# Nanobody replacements at the interface with a fimbrial protein

The target was a fimbrial protein from Enterobacteriaceae, possibly a single domain of it. The site consisted mostly of strands, with adjoining loops, and was rich in polar and charged side chains. The binder was a nanobody of 121 residues. Every structure and binding outcome described here was computed, not measured.

Target sequence: MRKHLTALTMAICGGLLSFASQAQISGTSSLTATFETNVVPGTCTAEIQDSTGNASTEINFGDVFKSDLTAKSRIEAFKLNFSNCSGVKSATVQATPGAGISCSTGSSDKFGSTHGTAFEVWKGLADTGTVLNCTTQPTQNVTISSGSGSLDMNARIVIADGKTIADVTPGAVTSLVTFMVTYQ

Starting nanobody: QVQLVESGGALVQPGGSLRLSCAASGFTSSDAAMRWYRQAPGKEREWVAGIAIRTGSTKYEDSVKGRFTISRDDARNTVYLQMNSLKPEDTAVYYCAKKDFYSPSTDDDYWGQGTQVTVSS

Modelled complex:
Amino acid sequence: MRKHLTALTMAICGGLLSFASQAQISGTSSLTATFETNVVPGTCTAEIQDSTGNASTEINFGDVFKSDLTAKSRIEAFKLNFSNCSGVKSATVQATPGAGISCSTGSSDKFGSTHGTAFEVWKGLADTGTVLNCTTQPTQNVTISSGSGSLDMNARIVIADGKTIADVTPGAVTSLVTFMVTYQ
Amino acid sequence: QVQLVESGGALVQPGGSLRLSCAASGFTSSDAAMRWYRQAPGKEREWVAGIAIRTGSTKYEDSVKGRFTISRDDARNTVYLQMNSLKPEDTAVYYCAKKDFYSPSTDDDYWGQGTQVTVSS
Repeated sequence: MRKHLTALTMAICGGLLSFASQAQISGTSSLTATFETNVVPGTCTAEIQDSTGNASTEINFGDVFKSDLTAKSRIEAFKLNFSNCSGVKSATVQATPGAGISCSTGSSDKFGSTHGTAFEVWKGLADTGTVLNCTTQPTQNVTISSGSGSLDMNARIVIADGKTIADVTPGAVTSLVTFMVTYQ
Repeated sequence: QVQLVESGGALVQPGGSLRLSCAASGFTSSDAAMRWYRQAPGKEREWVAGIAIRTGSTKYEDSVKGRFTISRDDARNTVYLQMNSLKPEDTAVYYCAKKDFYSPSTDDDYWGQGTQVTVSS
């Protein structure tokens, strides 16, 4: 990453996505999303598509800096895509914490992680869409038309509940969300 | 109407480099991915690389990782594919495509006409 002219003498500017002069959390932060389908009548092919349009089980945030967390500005888009549906008129989707993951706190809307961070999952745009609350796990409906449908999503890495930016430490950060799908 | 025009295809020796361009015209949403595909003679079209316009996030097919780099120039509404360490198996027609993120389709929404890349000694 050689886009900035004012090179500082710090040796940490070798990250995948970085800008100079900020106190830095070096490392890759990502949200891994996995489909699990309940046994129901009818079927679809279901996949998660990342922001590059590819099927992926990982949503990569790249390097995330403390200033990104205080600004709540690091967001990655993804889509739950349903295709080749047979006998299906709609799907319902719930986001649940994946294996080994808890909500950030016992009543939090955020999916837990490490290093003082957590993840929000949104249907639609962050702050204006619908948060897929980790604790209450609200159901989202997807209309299936002509054998296909999709749910547009965004994930945001944030400071964990009850933490401040001072509690955030460097390191690799991951979380896991399981999307439970029921076909109707 | 969205139009995609590829350029930069050429004949190049193995080990050489080439940069392809995809100029987009018409309306281009920031909630889109720009993608490169290639089709070798007698083979199906295959995805090569993609970039999310809003975030700049990139992804690559395994056989091109470390050799190809996708990038963008938002001011010119243009996406590039820098191809290094070219091999004869990279010989193909290269296509630029646009996928609107919020489209329910699994297929890319718009396609260019392609540019020929030939890698031979």

Residues are numbered sequentially along each chain, not by an antibody scheme. Each design was built on and compared with the baseline, the best design up to that point.

## The three CDR loops

The first design changed binder Arg54 to Leu in CDR2 and Thr106 to Asp in CDR3. Arg54 had hydrogen-bonded to target Asn154, while Thr106 had only grazed target Asn81 and Ser83. With both swapped in, the nanobody ended up a weaker predicted binder, and neither was kept. No reliable pose emerged. Leucine cannot make arginine's hydrogen bond, but either replacement could have been responsible.

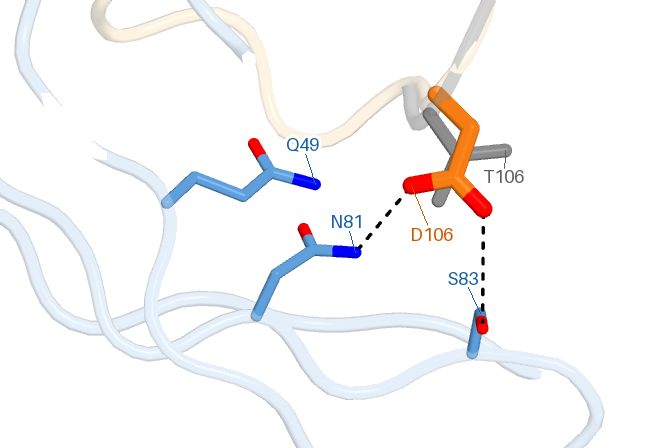
Thr106 to Asp near target Gln49, Asn81 and Ser83, with the old side chain gray, the new one orange and target residues blue. These views use one predicted model apiece and draw its polar contacts as dashes; the text follows the consensus of the predictions, so the two can differ.

Binder Phe101 to Tyr altered a CDR3 ring that lay against target Ala77, Phe78 and Lys79, with a backbone hydrogen bond to Lys79. Given this replacement, binding was expected to diminish, and the baseline stood. The variant could not be placed with confidence. The added hydroxyl may have been hard to accommodate where the ring packed.

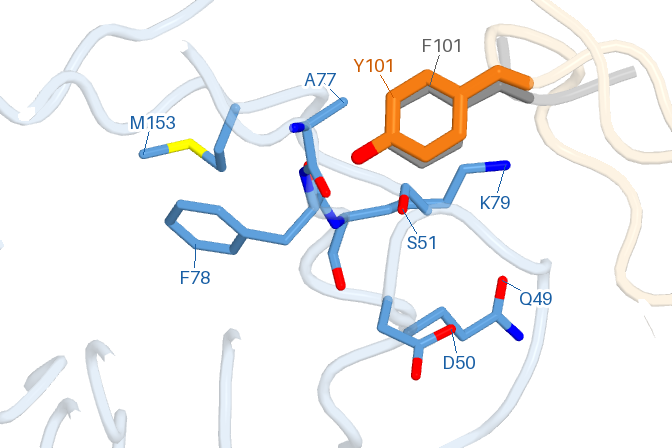
Phe101 to Tyr among target Asp50, Ser51, Ala77, Phe78 and Lys79.

Binder Ser29 to Val changed a CDR1 residue with no lasting target contact. The computed verdict was a greatly impaired binder, so serine stayed. No dependable pose was found, and the contacts did not explain the loss. An effect on the loop's shape was one possibility.

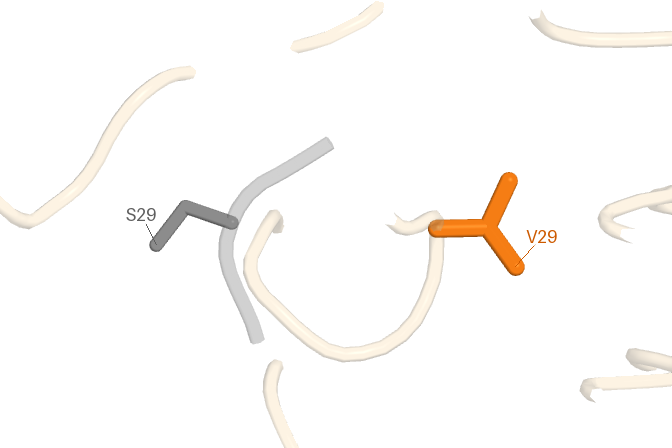
Ser29 to Val, overlaid on the earlier design's pose, with no target residue near enough to draw.

## CDR2 and the neighboring target strand

Binder Ile53 to Phe enlarged a CDR2 side chain that also lacked steady contact with the target. Bearing this replacement, the nanobody was predicted to bind less strongly, and isoleucine was retained. Phenylalanine did not engage the target either, so the contacts left the result unexplained.

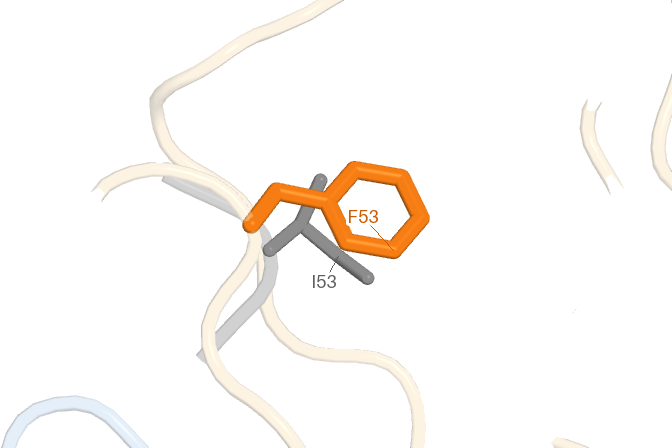
Ile53 to Phe, with no target residue near enough to draw.

Binder Thr55 to Ser removed a methyl group from a CDR2 residue that brushed target Ser51, Ile75 and Glu76. With serine swapped in, the design ended up a stronger predicted binder and became the baseline. Ser55 hydrogen-bonded to target Glu76, perhaps because the unbranched side chain could turn its hydroxyl toward the carboxylate more freely. In this baseline, binder Ser57 also bonded to target Arg74 in addition to Glu76.

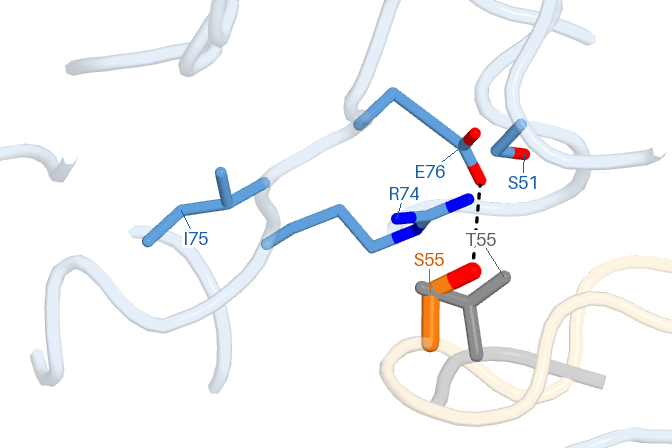
Thr55 to Ser beside target Ser51, Arg74, Ile75 and Glu76.

## Around target Lys79 and Asp50

Binder Phe101 to Tyr was tried again, now alongside Ser55, with the original ring still resting on target Ala77, Phe78 and Lys79. Given tyrosine here, diminished binding was again expected, and it was not kept. Tyr101 preserved the backbone bond to Lys79 but packed only against Ala77. This suggested that the hydroxyl prevented the ring from seating as fully.

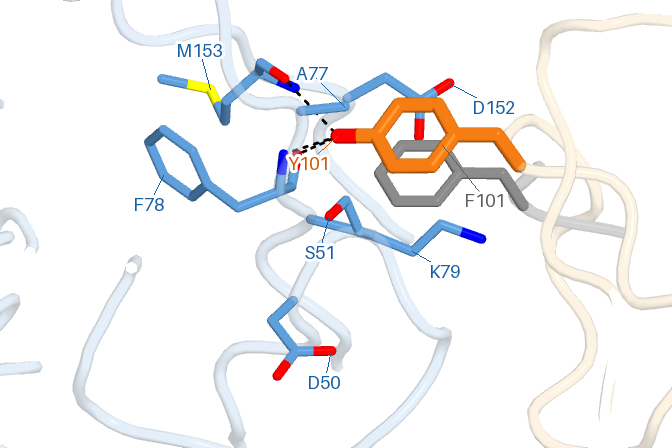
Phe101 to Tyr near target Ala77, Phe78, Lys79, Asp152 and Met153.

Binder Ser103 to Tyr and Pro104 to Leu were combined in CDR3. Ser103 had made a backbone hydrogen bond to target Lys79, and Pro104 had lightly touched target Lys79, Asn81, Ser148 and Gly149. The predicted verdict was a severely impaired binder, and the pair was dropped. The complex had no trustworthy pose. Losing proline's rigidity may have loosened the loop, although its effect could not be separated from that of tyrosine.

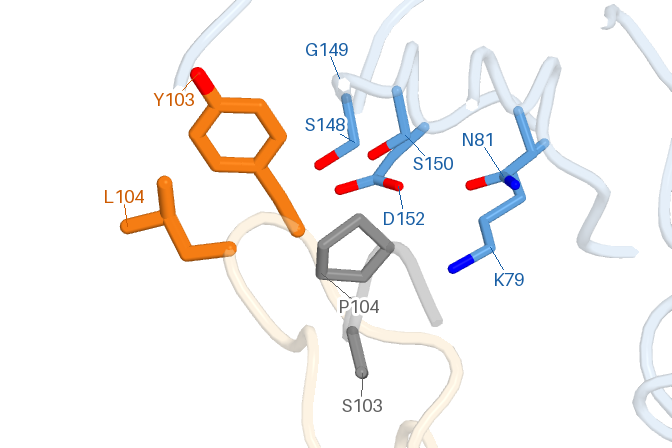
Ser103 to Tyr and Pro104 to Leu, overlaid on the earlier design's pose, near target Lys79, Asn81, Ser148, Gly149 and Ser150.

Another design paired binder Ala52 to Gly in CDR2 with Ser103 to Phe. Ala52 had rested against target Ser51, and Ser103 had bonded through its backbone to target Lys79. Bearing both, the nanobody was modelled as binding far less strongly, leaving the baseline unchanged. Its placement was uncertain. Glycine may have removed useful packing, or the aromatic ring may have fitted poorly in CDR3.

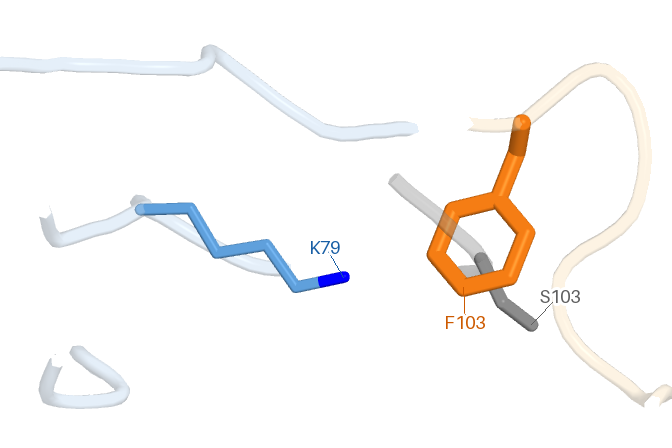
Ser103 to Phe, overlaid on the earlier design's pose, beside target Lys79.

Binder Lys59 to Asn in CDR2 came with Pro104 to Glu. Lys59 had formed a salt bridge with target Asp50 and lain against Thr52 and Asn54, whereas Pro104 only skimmed the target around Asn81 and Ser148. With these swapped in, the design ended up a much weaker predicted binder and was set aside. No reliable pose was obtained. Removing the salt bridge and freeing the CDR3 backbone were both plausible causes.

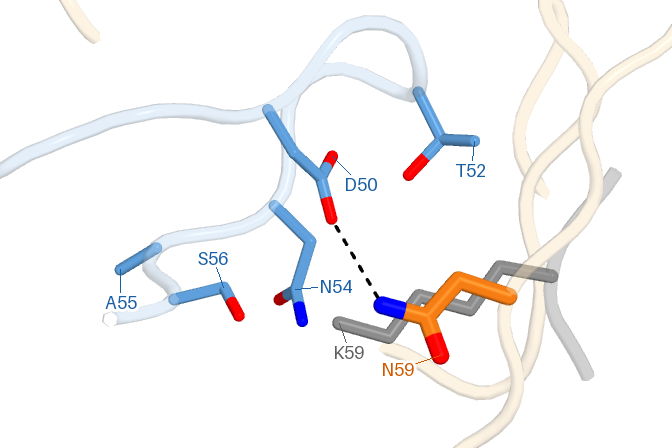
Lys59 to Asn near target Asp50, Thr52, Asn54 and Ser56.

Binder Ala52 to Asn and Phe101 to Tyr altered the contact with target Ser51 and the packing along target Ala77 to Lys79, respectively. Given the pair, binding was expected to be greatly diminished, and neither was adopted. The binding geometry was unresolved. Tyr101 alone had caused a milder decline on this baseline, so Asn52 probably added to the cost.

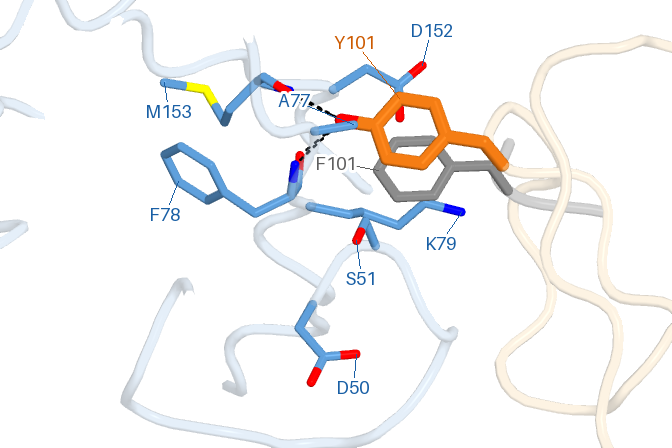
Phe101 to Tyr amid target Ser51, Ala77, Phe78 and Lys79.

## Around target Ser51 and Glu76

Binder Ala52 to His put a ring in place of the methyl group beside target Ser51. The computed verdict was an impaired binder, and alanine remained. His52 touched both Ser51 and Ala77 of the target, and binder Ser105 gained a backbone bond to target Lys79, but binder Ser55 lost its bond to target Glu76. The larger side chain may have shifted CDR2 at a cost that the new contacts did not repay.

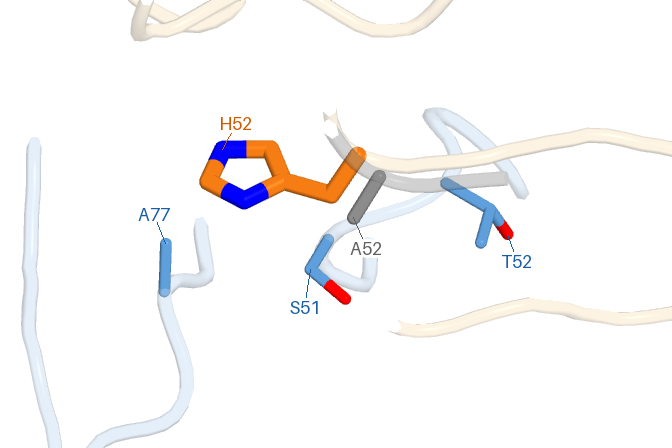
Ala52 to His beside target Ser51, Thr52 and Ala77.

Binder Ser57 to Asn changed the CDR2 residue that hydrogen-bonded to target Arg74 and Glu76. Bearing asparagine, the nanobody was predicted to bind less strongly, and the baseline held. Asn57 kept the bond to Glu76 but exchanged Arg74 for the backbone of target Asn60. The short serine seemed better suited to bridging the two charged residues.

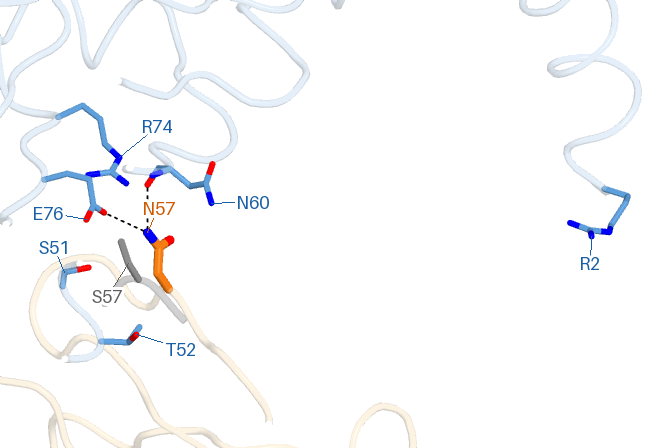
Ser57 to Asn near target Asn60, Arg74 and Glu76.

Binder Ala52 to Tyr was combined with Lys99 to Leu in CDR3. Ala52 had touched target Ser51, while Lys99 had lain against target Gly53 and hydrogen-bonded to its backbone. With both swapped in, the design ended up a far weaker predicted binder and was discarded. It could not be positioned reliably. Crowding at position 52 or the loss of lysine's hydrogen-bond donor could have contributed.

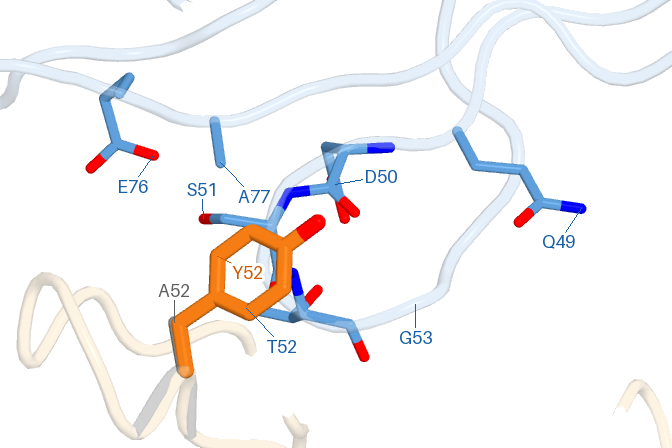
Ala52 to Tyr, overlaid on the earlier design's pose, near target Ser51, Thr52, Glu76 and Ala77.

Binder Ser57 to His revisited the link to target Arg74 and Glu76. Given histidine, binding was expected to diminish, so serine was retained. His57 leaned against target Asn60 and made neither original hydrogen bond. As with asparagine, a longer side chain appeared unable to serve both partners.

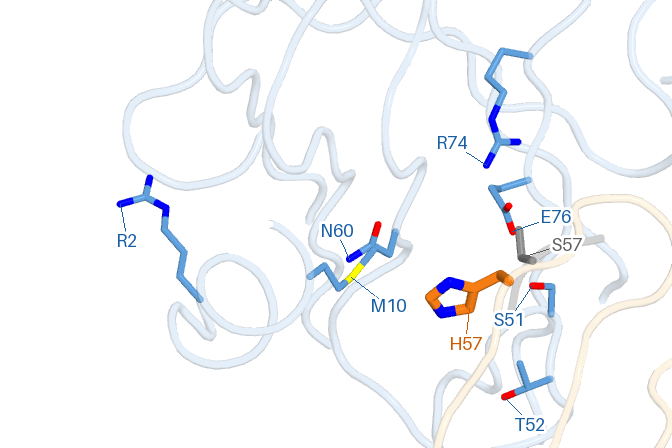
Ser57 to His near target Asn60, Arg74 and Glu76.

## CDR3 beside target Lys79 and Asp152

Binder Tyr102 to Lys and Ser103 to Ile were introduced together. Tyr102 had rested against target Asp152, and Ser103 had made a backbone bond to target Lys79. The computed verdict was an improved binder, and both replacements entered the baseline. Lys102 formed a salt bridge with Asp152, and Ile103 preserved the backbone bond. Binder Pro104 settled against target Ser148 and Ser150, and binder Ser105 gained a backbone bond to target Gln49, while binder Phe101 lost its backbone bond to Lys79. Charge pairing and a reseated loop were likely contributors, but neither replacement was tested alone.

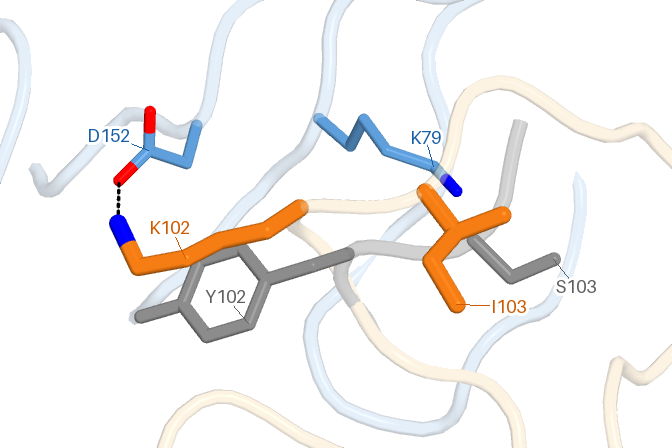
Tyr102 to Lys and Ser103 to Ile beside target Lys79 and Asp152.

## The whole interface

The best design carried Thr55 to Ser, Tyr102 to Lys and Ser103 to Ile. It was predicted to bind far better than the starting nanobody, and its interface was modelled with confidence.

Final nanobody: QVQLVESGGALVQPGGSLRLSCAASGFTSSDAAMRWYRQAPGKEREWVAGIAIRSGSTKYEDSVKGRFTISRDDARNTVYLQMNSLKPEDTAVYYCAKKDFKIPSTDDDYWGQGTQVTVSS

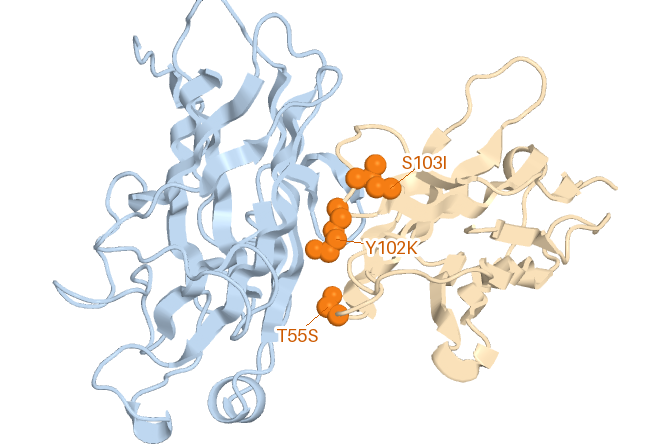
The final complex, with the target pale blue, the binder pale orange and side chains that differ from the start as orange spheres.

The predictions favored a binder that held target Asp50 to Asn54 with long, basic side chains. Binder Lys59 paired with Asp50, and binder Arg35 and Lys99 bonded to the target backbone, supported by packing from binder Ala33 and Trp47. None of these five was tested individually.

In CDR2, the predictions favored small residues: alanine at 52 against target Ser51, and serines at 55 and 57 near target Glu76. Ser57 still bridged target Arg74 and Glu76 in the final complex, although the Ser55 bond was not among its main contacts. In CDR3, they favored phenylalanine at 101, and a positive charge at 102 facing target Asp152 together with isoleucine at 103. Pro104 added packing, and positions 103 and 105 supplied backbone hydrogen bonds.

The predictions argued against tyrosine at binder position 101, larger side chains at 52 and 57 and, less certainly because the replacements were paired, aromatic rings at 103 or the loss of Pro104. They also disfavored valine at 29 and phenylalanine at 53, even though neither position had steadily touched the target.